# Changing a minibinder against histidinol-phosphatase

The target is histidinol-phosphatase.

Target sequence: MTLAIFDLDNTLLAGDSDHAWGEFLVEEGLVDAEVYRQANDRFYQEYLNGELDVFEYQRFALQPLSTHSMEELESWREAFMAKKVQPMMLEKAAKLLADHRAQGHTLMIITATNRFITEPIAELLGVDYLIATEPELVNGRFTGEVAGTPSFQEGKVVRLNDWLEAFDETLDGAWFYSDSHNDVPLLKLVQNPVAVDPDPTLEKLANEKGWPVMSLRD

Starting binder: MSKKEAKEKRLKKVTRHLEFLRKSIEFYEKNGSSKSSKNFLKFLKVMEELEEEIVEEIKEELEELEQ

Predicted structure:
Amino acid sequence: MTLAIFDLDNTLLAGDSDHAWGEFLVEEGLVDAEVYRQANDRFYQEYLNGELDVFEYQRFALQPLSTHSMEELESWREAFMAKKVQPMMLEKAAKLLADHRAQGHTLMIITATNRFITEPIAELLGVDYLIATEPELVNGRFTGEVAGTPSFQEGKVVRLNDWLEAFDETLDGAWFYSDSHNDVPLLKLVQNPVAVDPDPTLEKLANEKGWPVMSLRD
Amino acid sequence: MSKKEAKEKRLKKVTRHLEFLRKSIEFYEKNGSSKSSKNFLKFLKVMEELEEEIVEEIKEELEELEQ
């Protein structure tokens, strides 16, 4: 099997689905706008200072999932898809996925964004596998905690290796598409790394290493 | 898994996705009047066309293997 692996946010989508989910919750009055603003300001300052705890951030992002019924959450997710996700869809992303599928490649999304909001996006795009940050689920309810290793930076490599072992597969001939320098650990492991609409750091590295650079936005 | 079995599995997956897309298109053709819904319908139709081409390609490959 040949894997074609894709980051989701700012790669296959024209935006960040995790950020859009937070905006949706604020706009719909489902969370306290002031609490969210203060927390986002704090996390942003911690990020700038190199002090961000990724688990603390993920618990903050997941906390709204823990305070509502699954029925309410699924209804809100449906509205989120219509209001926020549908406008971020990219025809060139659809064409890239189709091109890999036509070659017989297995399509995989690997994303730091949690599975609750990314599962319907992966279904819409028709990929074969989704590796996402897993919100902890106990007795049919989200706890607000992360289950296992977040799918972020080196954690993406950990999660991908777990998948490869479970399915008895390798990265032979594998592709990985990403926009972010945060994904360099995984980009270095595949035979076909591709920078997609990259941040300045990744663009510079891609040019130095001879990695293809492309855009899915225009 | 044989080459034939792999192609049959891929055909099944793409066909299921194509059915999903067609149901979504029917819904938005009947119920979608906003600019956002019309733009999304265009996206869905692009995906439908691409998946139809893949289905035809896999069917041709399966016919070649049966020779």
């Amino acid at each position: 099997m040949t894997l074609a692996i894709f980051d989701l946010d700012n790669t296959l989508l024209a935006g960040d689905s995790d950020h859009a989910w937070g905006e949706f919750l604020v706009e719909e009055g489902l969370v306290d706008a002031e609490v969210y603003r203060q927390a986002n300001d704090r996390f942003y300052q911690e990020y700038l200072n190199g002090e961000l705890d990724v688990f603390e951030y993920q618990r903050f992002a997941l906390q709204p999932l823990s305070t509502h019924s699954m029925e309410e959450l699924e209804s809100w997710r449906e509205a989120f898809m219509a209001k926020k996700v549908q406008p971020m869809m990219l025809e060139k992303a659809a064409k890239l996925l189709a091109d890999h599928r036509a070659q017989g490649h297995t399509l995989m999304i690997i994303t730091a964004t949690n599975r609750f909001i990314t599962e319907p996006i992966a279904e819409l795009l028709g990929v074969d596998y989704l590796i996402a940050t897993e919100p902890e689920l106990v007795n049919g309810r989200f706890t607000g905690e992360v289950a296992g290793t977040p799918s972020f930076q080196e954690g993406k490599v950990v999660r991908l290796n777990d998948w490869l072992e479970a399915f008895d597969e390798t990265l032979d001939g594998a592709w990985f598409y990403s926009d972010s320098h945060n994904d360099v650990p995984l980009l270095k492991l595949v035979q076909n790394p591709v920078a997609v609409d990259p941040d300045p750091t990744l663009e510079k590295l891609a040019n130095e290493k001879g990695w293809p650079v492309m855009s899915l936005r225009d | 898994m044989s080459k034939k079995e792999a192609k049959e599995k891929r055909l099944k997956k793409v066909t299921r996705h194509l059915e999903f897309l067609r149901k979504s298109i029917e819904f938005y053709e009947k119920n979608g009047s906003s600019k956002s819904s019309k733009n999304f319908l265009k996206f869905l139709k692009v995906m439908e066309e691409l998946e139809e081409e893949i289905v035809e390609e896999i069917k041709e490959e399966l016919e070649e293997l049966e020779q």

Every structure and binding outcome here is a computer prediction, with nothing measured in the lab.

## Round 1

Q: If we make R10Y and F20N in the binder, do we lose predicted affinity?

A: Yes, predicted affinity falls. In the starting binder's first helix, R10 rests against target G104, and F20 against target E123 and L124. The variant cannot be placed reliably, so its contacts are unknown, but a small, polar asparagine probably covers that leucine poorly.

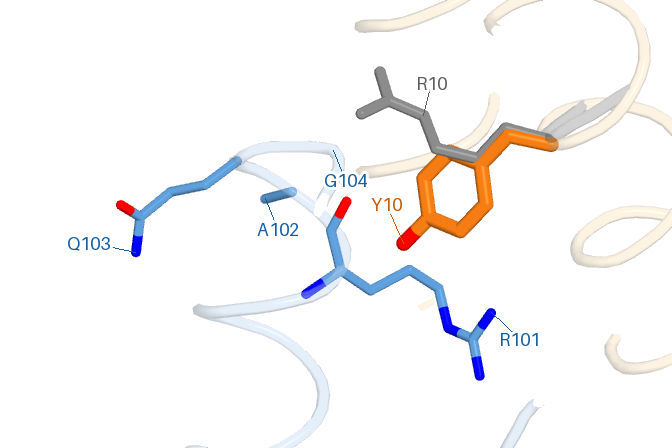
R10Y overlaid on the earlier pose near target R101 and G104, with the old side chain gray, the new one orange and target residues blue. Throughout, dashed lines are the polar contacts of just the one model drawn; the text follows the consensus of the predictions, so the two can differ.

## Round 2

Q: Is the predicted effect of R10Q with F40H enhancing, neutral or detrimental?

A: Detrimental, with no dependable binding pose. Besides altering the residue beside target G104, this replaces F40, which reaches from the binder's second helix to target Q86 and L124. Histidine keeps a ring but may be too polar there.

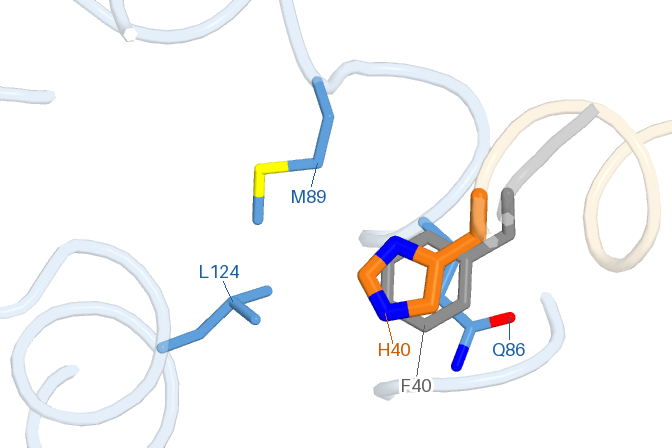
F40H overlaid on the earlier pose, beside target Q86, M89 and L124.

## Round 3

Q: R10E plus I54Q: good idea or bad idea for binding?

A: Bad idea; predicted binding drops. R10E reverses a charge near target G104, while I54Q puts an amide where isoleucine meets target A98, R101 and A102. The new pose is uncertain, though those alanines plausibly prefer a nonpolar neighbor.

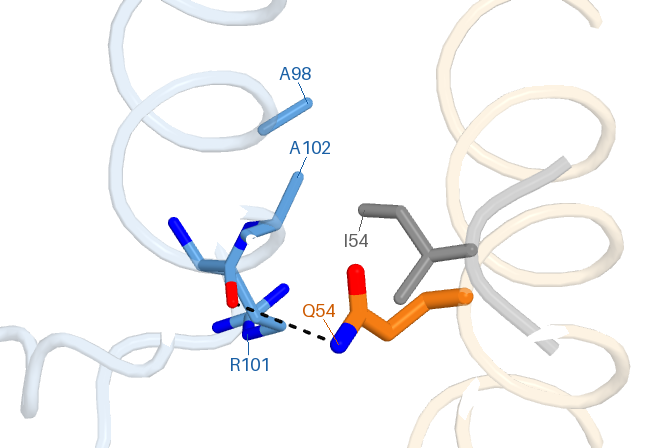
I54Q with target A98, R101 and A102.

## Round 4

Q: If F40I and I54D are made, does binding suffer?

A: Yes, it is predicted to suffer. The ring facing target Q86 and L124 goes, and a charge replaces the isoleucine beside target A98 and A102. Burying aspartate is usually costly, but without a trustworthy pose that explanation remains a guess.

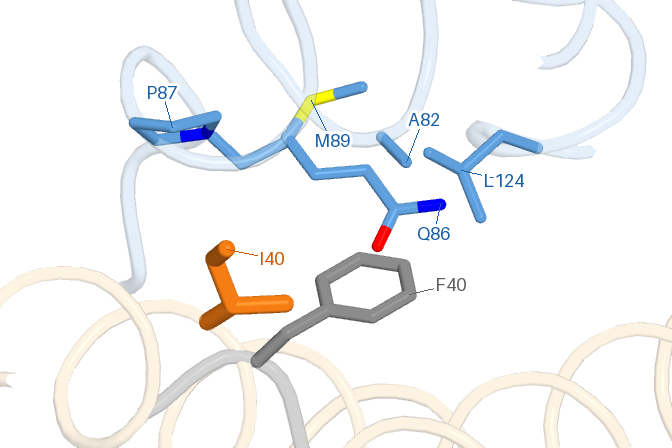
F40I with target Q86, M89 and L124.

## Round 5

Q: Is the Y28F, F40V variant a stronger or weaker predicted binder than the running best?

A: A weaker one, and its placement is unclear. Phenylalanine lacks the hydroxyl that lets binder Y28 hydrogen-bond to target Q86, and valine has less reach than F40. Both changes may loosen the hold on the same glutamine.

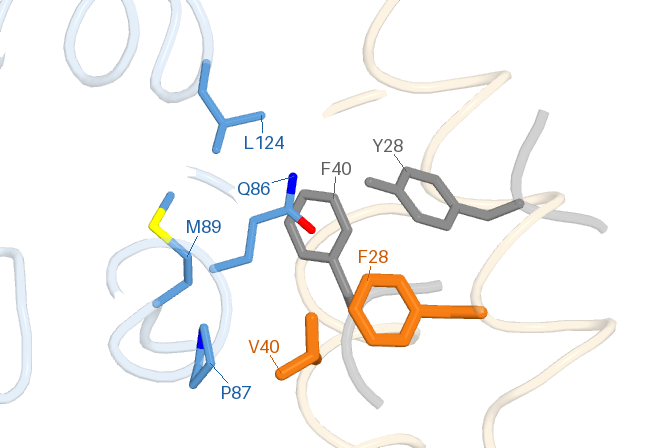
F40V and Y28F with target Q86, P87, M89 and L124.

## Round 6

Q: If we make F40D and F43E, do we lose affinity?

A: Yes, computed affinity falls. Binder F43 lies against target M89, L90, E91 and A94, near the patch F40 covers. No convincing pose emerges for the variant. Two acids likely sacrifice hydrophobic packing, and target E91 may repel them.

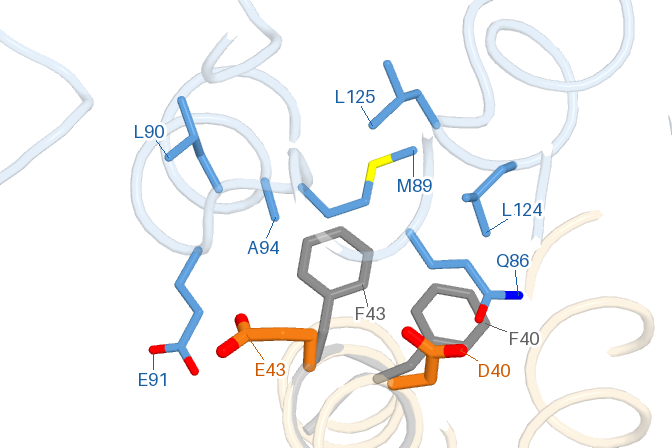
F43E and F40D overlaid on the earlier pose, near target Q86, M89, E91 and L124.

## Round 7

Q: How should we classify F40L, F43K and L44M together: enhancing, neutral or detrimental?

A: Detrimental to predicted affinity. Binder L44 only grazes target L124, whereas both phenylalanines sit firmly in the interface. A charged lysine may suit target M89 and A94 poorly, but the geometry is unresolved and the changes cannot be separated.

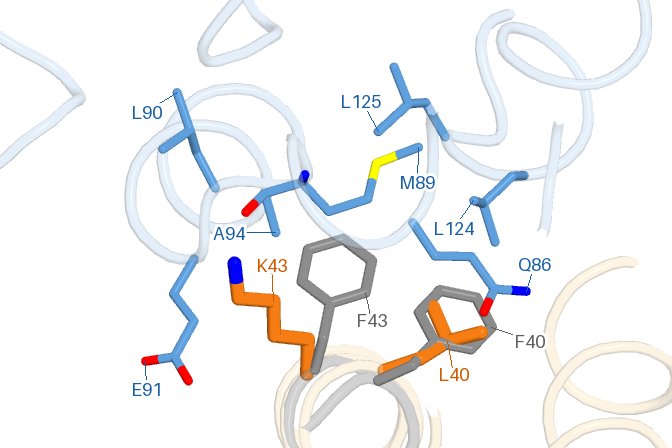
F43K and F40L overlaid on the earlier pose, near target M89, E91, A94 and L124.

## Round 8

Q: V14Q, L50V and E51D: good idea or bad idea?

A: Bad idea; modelled binding drops, and the starting design remains the running best. Binder V14 and E51 both touch target R101, with E51 forming a salt bridge, while binder L50 meets target K95 and A98. The new contacts are uncertain, but valine and aspartate may fall short of these partners despite their similar chemistry.

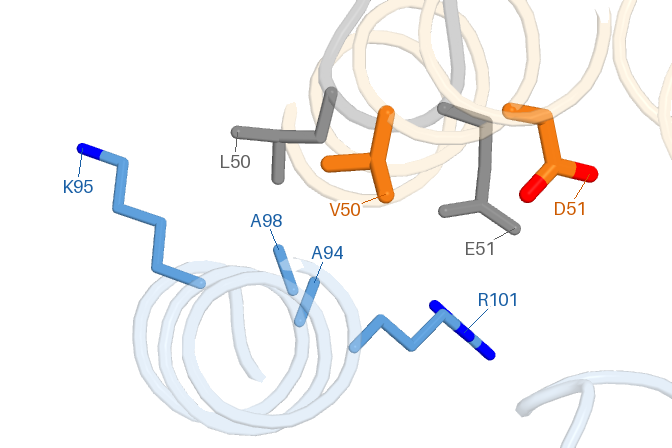
L50V and E51D with target A94, K95, A98 and R101.

## Round 9

Q: If N39E and I54L are made, does binding suffer?

A: No, predicted binding improves greatly, and both changes enter the running best. Binder L54 keeps target R101 and A102 but loses A98, and binder L50 loses target K95. Position 39 has no lasting target contact before or after. These shifts do not explain the gain, and neither change can claim it alone.

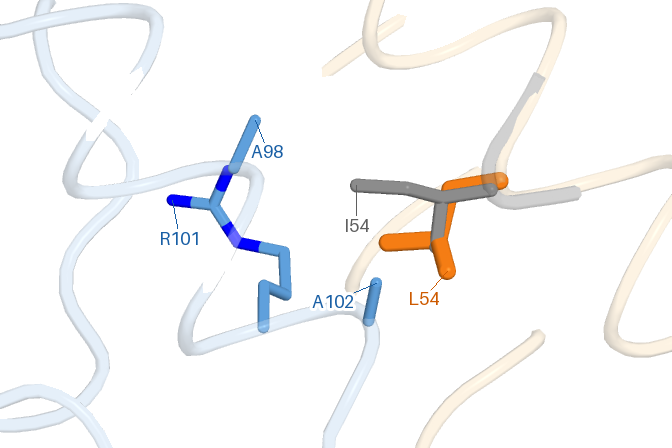
I54L with target A98, R101 and A102.

## Round 10

Q: Which better describes the R10L, H17F, E51T variant: stronger than the running best, or weaker?

A: Much weaker in the prediction, with no reliable pose. In the running best, R10 hydrogen-bonds to the target backbone at G104, H17 does so at L124 and G126, and E51 pairs with target R101. Removing these polar groups together may cost more than the replacements return.

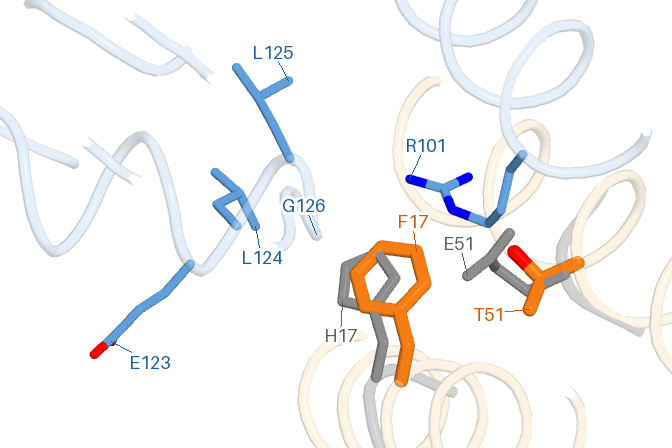
H17F and E51T with target R101, L124, L125 and G126.

## Round 11

Q: If we make R10N, F43V and L54I, do we lose affinity?

A: Yes, predicted affinity falls sharply. Binder N10 finds no steady partner, and V43 keeps only target M89, giving up L90, E91 and A94. Binder I54 regains target A98, and binder L50 regains target K95. The missing ring is a plausible cause, though it is not tested alone.

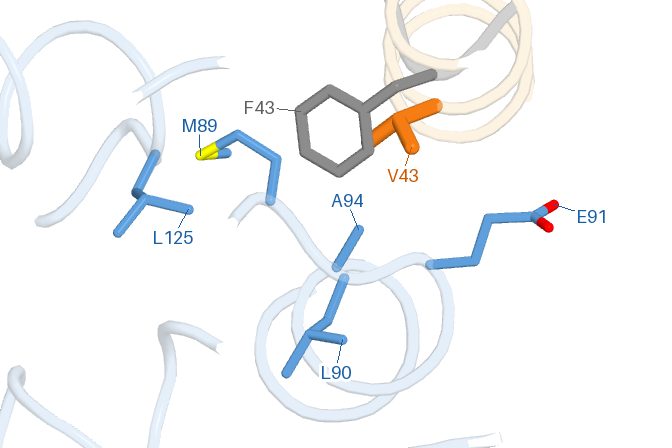
F43V with target M89, L90, E91 and A94.

## Round 12

Q: Are H17Q, F40H and L50Q together enhancing, neutral or detrimental?

A: Strongly detrimental to computed affinity. The histidine bonded to the target backbone is replaced, and polar groups take over from F40, beside target L124, and L50, beside target A94 and A98. Lost hydrophobic packing seems likely, although the variant's position is too uncertain to tell.

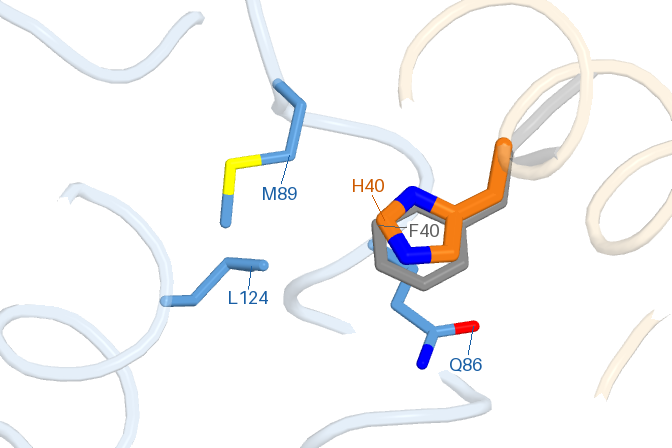
F40H overlaid on the earlier pose, with target Q86, M89 and L124.

## Round 13

Q: R10N, H17F and L54I: good idea or bad idea for binding?

A: Good idea; predicted affinity rises, and all three changes carry into the running best. Binder F17 trades histidine's hydrogen bonds for broader packing across target R101, L124, L125 and G126. Binder N10 bonds to the target backbone at R101, where arginine used G104, and I54 touches target A98 in place of R101 while keeping A102. Binder K13 and L50 add packing against target D128 and K95, respectively.

Round 11 shares R10N and L54I, so the difference lies in gaining F17, keeping F43, or both. H17F also appears in round 10, suggesting that the loss there involves R10L or E51T.

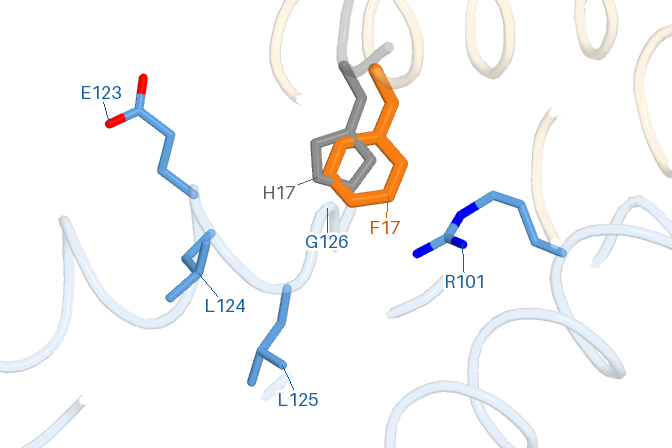
H17F with target R101, L124, L125 and G126.

## Round 14

Q: If K13Y, Y28T and F43N are made, does binding suffer?

A: Yes, modelled binding suffers badly, and no clear pose remains. Binder K13 forms a salt bridge with target D128 and a hydrogen bond to the backbone of target H105. Tyrosine lacks its charge, threonine may not reach target Q86, and asparagine probably cannot fill F43's space. Any of these could contribute.

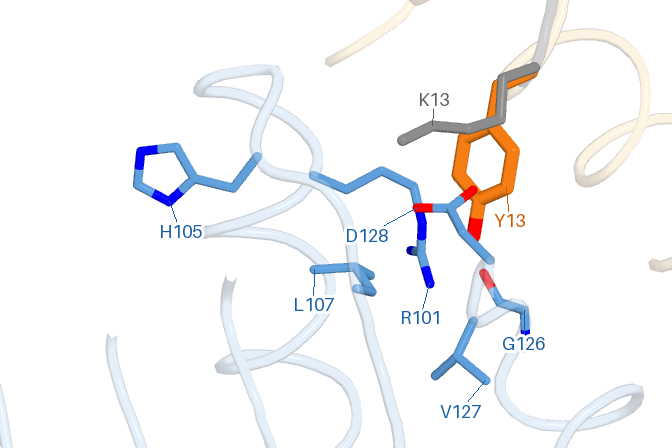
K13Y overlaid on the earlier pose, near target R101, H105 and D128.

## Round 15

Q: Is the E26A, F40L variant a stronger binder than the running best, or a weaker one?

A: Neither; it is predicted to bind about equally, and the changes are not kept. Binder position 26 makes no consistent target contact either way. Binder L40 keeps target Q86 but loses L124, suggesting that a ring is dispensable here in this design.

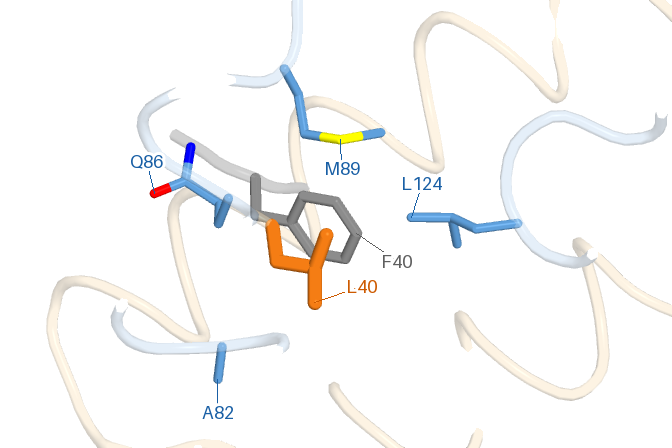
F40L with target A82, Q86, M89 and L124.

## What this target wants

The best design comes from round 13. It differs from the start by R10N, H17F and N39E, and is predicted to bind far better.

Final sequence: MSKKEAKEKNLKKVTRFLEFLRKSIEFYEKNGSSKSSKEFLKFLKVMEELEEEIVEEIKEELEELEQ

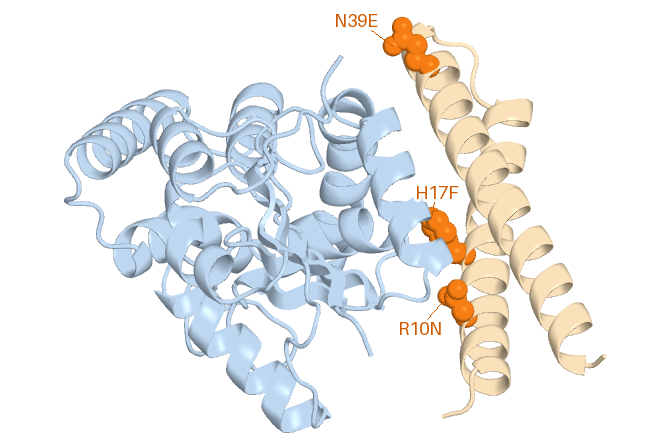
The final complex, with the target pale blue, the binder pale orange and the side chains changed by R10N, H17F and N39E as orange spheres.

The predictions favor a broad hydrophobic face spanning both binder helices. Binder F17 and F20 cover the area around target L124, and F43 covers target M89 to E91 and A94. Binder M47, L50 and I54 follow the target helix from A94 to A102. Binder position 40 appears to accept phenylalanine or leucine, and position 54 isoleucine or leucine.

Around that face, the favored design supplies matched polar partners: a positive K13 for target D128, a negative E51 for target R101, a Y28 hydroxyl for target Q86, and a hydrogen-bond donor at position 10 for the target backbone. It also carries E39, whose role the contacts leave unexplained.

The predictions argue against combinations that put polar or charged residues on the hydrophobic face, shrink F43, or disturb the salt bridges. Because every round combines changes, these preferences for individual positions remain inferences.